The target is a GNAT-family acetyltransferase from Intrasporangiaceae, possibly a single domain of the protein: MSAGGTAPPGPGVSASGYAVEQAGAEELADLTRMRLAWSADRGLHATDDAAVEAFGERMRRWWDQQSGHRRAWVARTPGGEAVGMANAAVFERMPKPGIPPSRWAYGANVWVDPGHRRRGVGGLLMQALVEWARAERMVRVVLAPSEISRPLYSAFGFREAADSLLRLEL

The starting design is a 67-residue minibinder: SEESEEDEELNEDLRQMFQYYIDQARASGEASSAEDREELEEAQAMLDGGNPADFADIFRRLKPFMD

Predicted complex (target, then binder):
């Protein structure tokens, strides 16, 4: 049964051996480094080691306050290096009489290290996010694509929600 | 219709999200410039108006606080 053959990669693992996992507090250092890189792409730089350390303290405080309302993912190379991330903010709808509770998510902050782009890593991150949303029985995922990321999201079935926003109904 | 009802549910979800991010930006101090505070107040006023036609403009104003 399990003799000899090479299986296709499982969910969350690419043919090149990239893997995606949900992030916890143990991954915060990796998330912090990648958030700095994402910010630098947008012109926001920590200019020295002290600024980097202060940012790390701000990230930890934010994580402690906000992580119960979010999920985060880290993509790793086969060697274990964190090279991509995504997160989702979770919203629970206000209750209404006779209506079962439901939740939905806003996906954000999708980023892949430039040296690892165009290798399917963004797709693995989105697959993990969408699979999580389905497993959690969320009714919808909303996100804001960039021009470059729009083809990725269309491949997952996202469609226009409003100008500049996409939705995936689940 | 199901499309109309789905759109109404989406609109309610987007209002909830927009209000959440306005509230977060106010609480965190991220809206530190007068311009940033003005953008939040304009987004809040549009959101209070409740018109889905405003959602693209609300999102555009809030996007710096939502990323």

The site lies largely on the target's strands and loops, and mixes basic side chains (Arg93, Lys96, Arg140, Arg159, Arg167) with aromatic ones (Phe91, Trp104, Tyr106). The binder's first helix runs across these, its third helix sits by target Ala144, Asp163 and Leu165, and its tail reaches target Arg35 and Trp38. All structures and outcomes here come from computational prediction, and none has been measured in a laboratory.

The first round makes the substitution A56G in the third helix, and the binder is predicted to grip the target more tightly. Ala56 packs against target Asp163, which glycine only grazes. Binder Arg60 gains a salt bridge to that aspartate, while binder Leu14 loses contact with target Leu165. Removing the methyl group may let the helix settle differently, though the contacts do not establish the cause. This variant becomes the current lead.

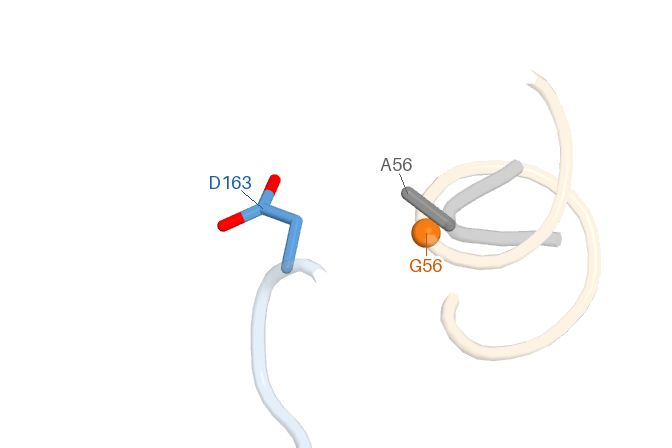
A56G beside target Asp163, with the old side chain in gray, the new in orange and target residues in blue. Throughout, dashed lines are the polar contacts of just the one model drawn; the text counts only contacts that most of the models share.

With Q16Y, in the first helix, the modelled interaction is essentially unaffected. Gln16 packs on target Phe91 and hydrogen-bonds to Trp104 and the Glu92 backbone. Tyrosine gives up both bonds but lies against Phe91 and Arg93, so added packing may offset the loss. The lead keeps glutamine.

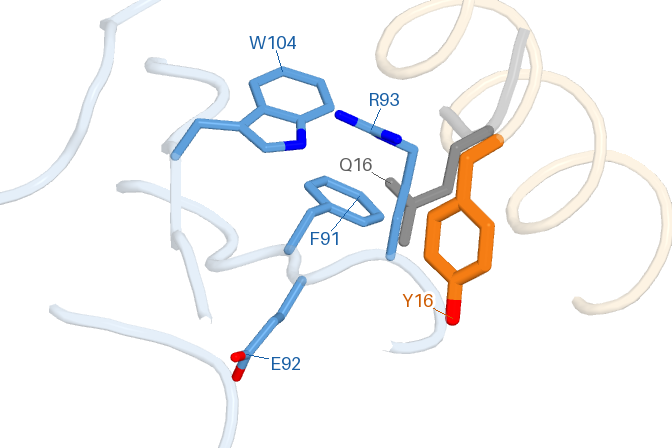
Q16Y with target Phe91, Glu92, Arg93 and Trp104.

For the Y20H variant, predicted affinity stays level. One turn further along the helix, the smaller histidine ring rests on target Phe91 as the tyrosine does, and the lead is unchanged.

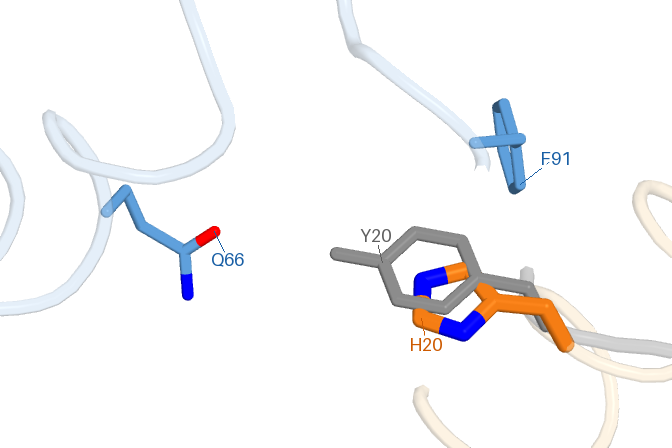
Y20H with target Gln66 and Phe91.

If the first helix is edited by D13S, the binder is expected to bind less strongly. Asp13 forms salt bridges with target Arg93 and Arg140, and both packs against and hydrogen-bonds to Trp104. Serine still touches Trp104 and hydrogen-bonds to Arg140, but a neutral hydroxyl cannot form salt bridges, which probably explains the decline. Aspartate stays.

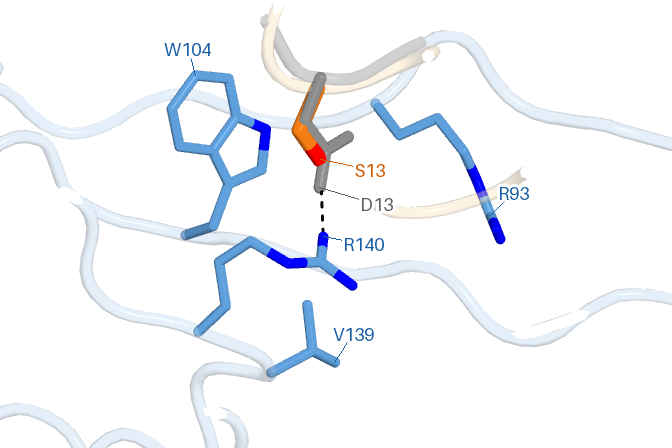
D13S with target Arg93, Trp104, Val139 and Arg140.

Carrying R60K in its third helix, the binder forms a computed interaction that matches that of the current lead. Lysine preserves the positive charge and the salt bridge to target Asp163, and the lead retains its arginine.

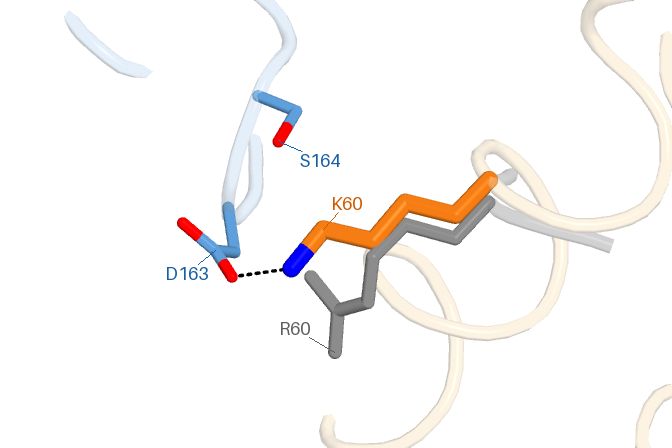
R60K with target Asp163 and Ser164.

As for D67Y, at the C-terminus, the variant is predicted to bind much like the current lead. Both residues pack on target Trp38 and hydrogen-bond to Arg35 through the backbone. The ring also reaches target Ala144, and binder Met66 gains a backbone hydrogen bond to target Tyr106, yet these additions bring no clear advantage and the substitution is set aside.

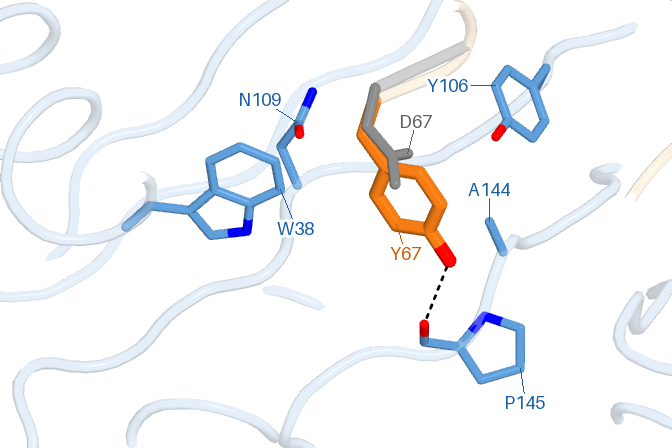
D67Y with target Trp38, Tyr106, Asn109, Ala144 and Pro145.

The modelled interaction between the target and the D13M variant suffers severely. Methionine packs on target Trp104 and Arg140 but supplies neither the aspartate's salt bridges nor its hydrogen bond, and binder Gln16 rearranges its contacts nearby. A nonpolar chain seems a poor partner for the two arginines, and the lead keeps Asp13.

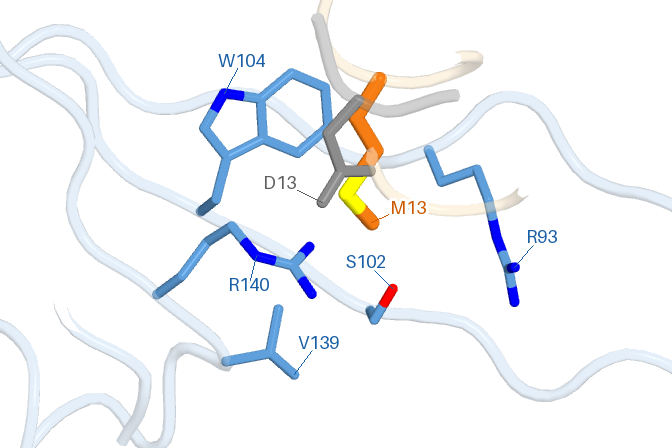
D13M with target Arg93, Ser102, Trp104, Val139 and Arg140.

For the Q24R variant, computed affinity holds steady. Gln24, in the first helix, has no consistent contact with the target, whereas arginine comes close to the like-charged target Arg70. Any repulsion appears tolerable at this edge of the site, and the lead stays as it is.

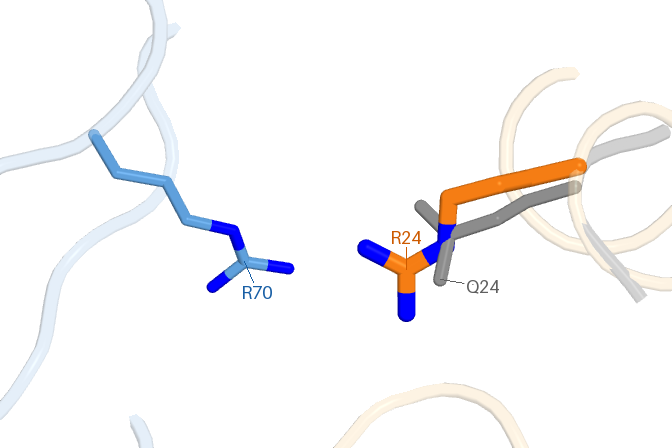
Q24R near target Arg70.

Edited by D13K, the binder is expected to bind far less strongly. No reliable bound arrangement emerges, so the lysine's contacts are unknown. Placing a positive charge where aspartate bridges target Arg93 and Arg140 would plausibly turn attraction into repulsion. The substitution is dropped.

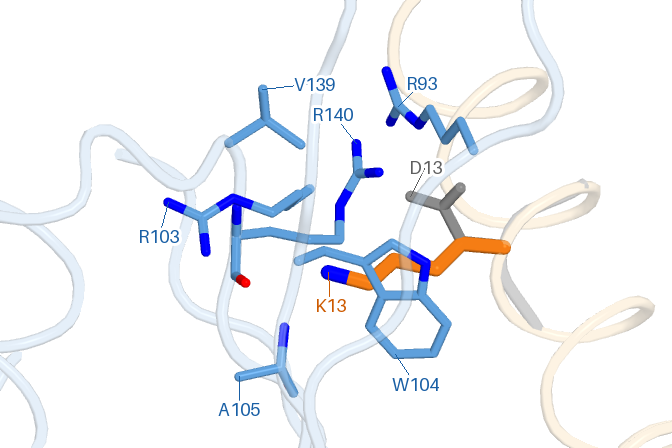
D13K, overlaid on the earlier design's pose, with target Arg93, Trp104, Arg140 and their neighbors.

Carrying R60E, the binder makes a predicted interaction on a par with that of the current lead, which stands. The salt bridge to target Asp163 gives way to a hydrogen bond with Ser164. That even a charge reversal is tolerated suggests the bridge is dispensable, and cautions against crediting it for the gain from A56G.

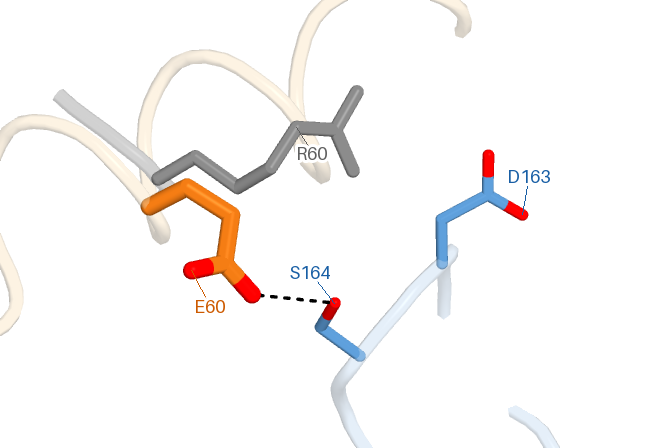
R60E with target Asp163 and Ser164.

With E9W, in the first helix, the binder is predicted to hold the target much more loosely. Glu9 only brushes target Arg93 and Arg140, while tryptophan packs against Arg93, Lys96 and Ile99. The new contacts do not account for the loss; the likelier causes are the removal of a negative charge from basic surroundings, or awkward bulk. The lead keeps glutamate.

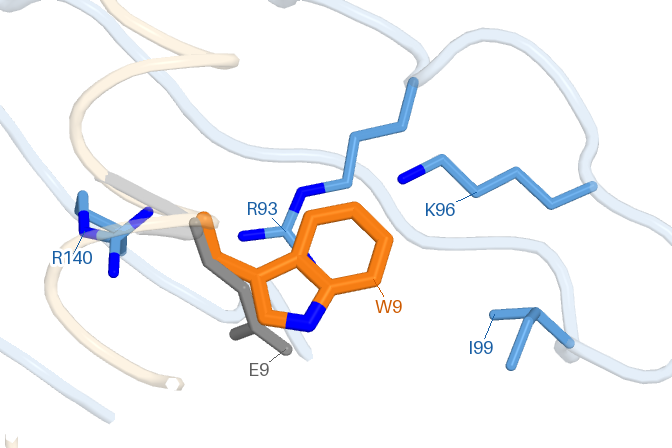
E9W with target Arg93, Lys96, Ile99 and Arg140.

The computed interaction with the D13V variant deteriorates sharply, and the binder cannot be placed on the target with confidence. Valine has no way to reproduce the aspartate's bonds to target Arg93, Arg140 and Trp104. Serine, methionine, lysine and valine differ widely but all lack a negative charge, which points to the carboxylate as the feature that matters. Asp13 remains.

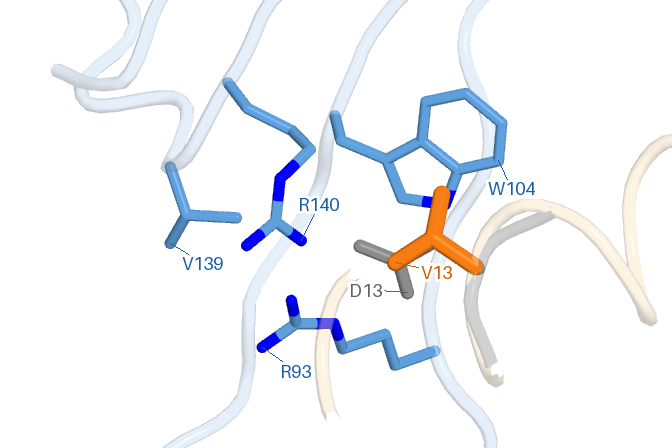
D13V, overlaid on the earlier design's pose, with target Arg93, Trp104, Val139 and Arg140.

For the L10Y variant, predicted affinity is about the same. Leu10, in the first helix, packs on target Arg140, Ala161 and Arg167. Tyrosine keeps these partners, adds Val142 and Asp163, and hydrogen-bonds to the latter. Losses elsewhere, including the salt bridge from binder Glu6 to target Arg159, may cancel the benefit. Leucine is retained.

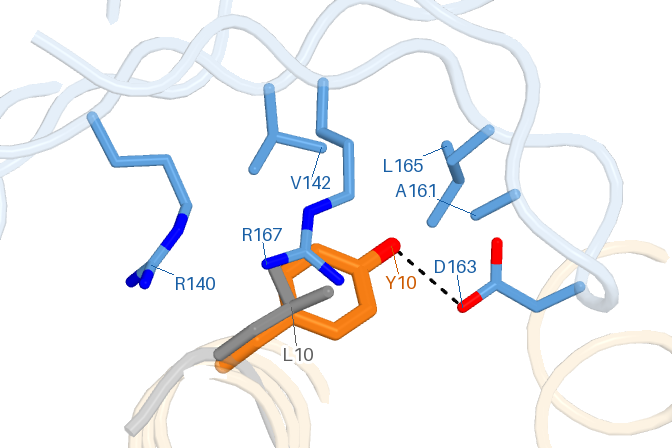
L10Y with target Arg140, Val142, Ala161, Asp163, Leu165 and Arg167.

If the binder is edited by Y20F, it is expected to bind about as strongly, leaving the lead unchanged. Phenylalanine packs on target Phe91 just as tyrosine and histidine do, so the tyrosine hydroxyl seems to contribute little.

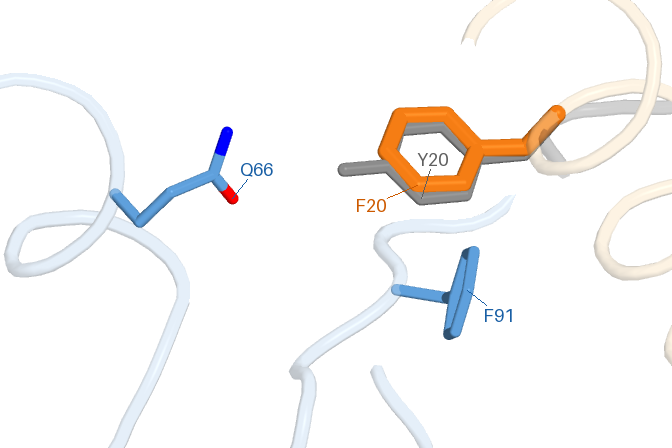
Y20F with target Gln66 and Phe91.

Carrying E6N near the start of the first helix, the binder forms a modelled interaction comparable to that of the current lead. Glu6 makes a salt bridge with target Arg159 but also lies against the like-charged Glu169. Asparagine exchanges both for a backbone hydrogen bond with target Arg140, perhaps shedding an attraction and a repulsion together. The substitution is not kept.

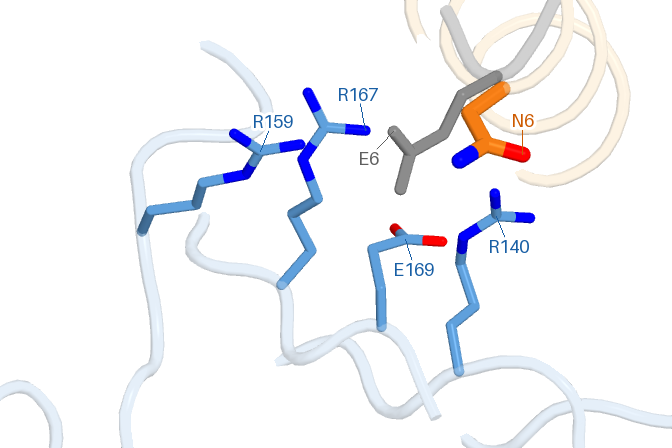
E6N with target Arg140, Arg159, Arg167 and Glu169.

As for R60Q, the variant is predicted to bind just like the current lead, which keeps arginine. Glutamine, like glutamate, hydrogen-bonds to target Ser164 in place of the bridge to Asp163. Positive, negative and neutral polar side chains thus appear interchangeable here.

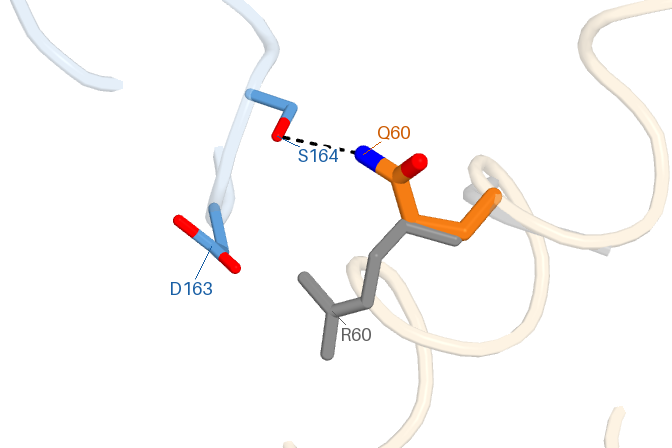
R60Q with target Asp163 and Ser164.

With D67Q, the computed interaction benefits. Glutamine makes the same contacts as aspartate, packing on target Trp38 and hydrogen-bonding to Arg35 through the backbone, so these leave the gain unexplained. Loss of charge alone is an unconvincing reason, since the neutral tyrosine brings no improvement. The substitution joins the current lead.

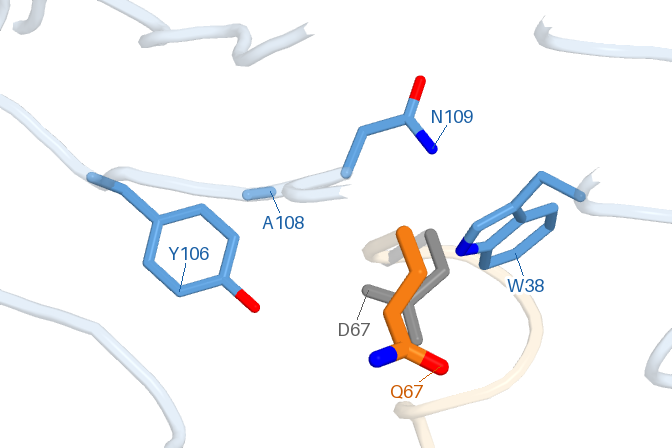
D67Q with target Trp38, Tyr106, Ala108 and Asn109.

The best design overall carries A56G and D67Q, has a confidently modelled interface, and is predicted to bind more tightly than the starting design: SEESEEDEELNEDLRQMFQYYIDQARASGEASSAEDREELEEAQAMLDGGNPADFGDIFRRLKPFMQ

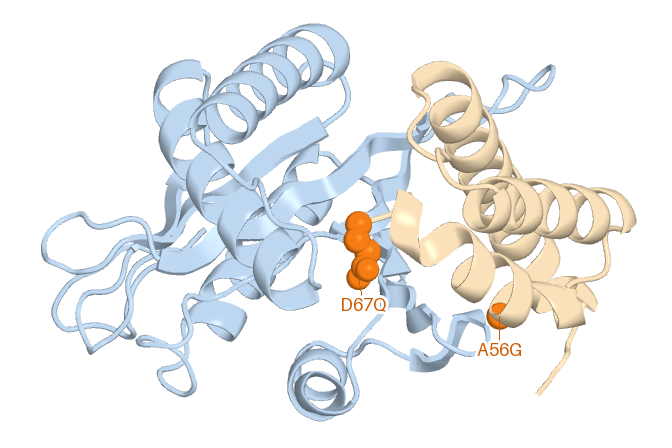
The final complex, with the target in pale blue, the binder in pale orange and the changed side chains as orange spheres.

Above all, the predictions favor a binder that meets the target's basic patch with acidic side chains. Position 13 calls for aspartate, bridging target Arg93 and Arg140 beside Trp104, and position 9 is best left as glutamate, which also pairs with Arg93 in the final model. Neutral or positive residues at 13, and tryptophan at 9, are the choices to avoid.

Around this center, binder Met17 and Tyr21 cover the target's aromatic patch, and binder Phe59 packs by target Ala144 and Leu165, although none of the three is tested by substitution. Position 20 accepts each ring tried against target Phe91, position 10 takes leucine or tyrosine, and positions 6, 16, 24 and 60 tolerate the changes made to them. The predicted gains come from glycine at 56, beside target Asp163, and glutamine at 67, against target Trp38, whereas larger aromatic side chains that add contacts bring no predicted improvement wherever they are tried.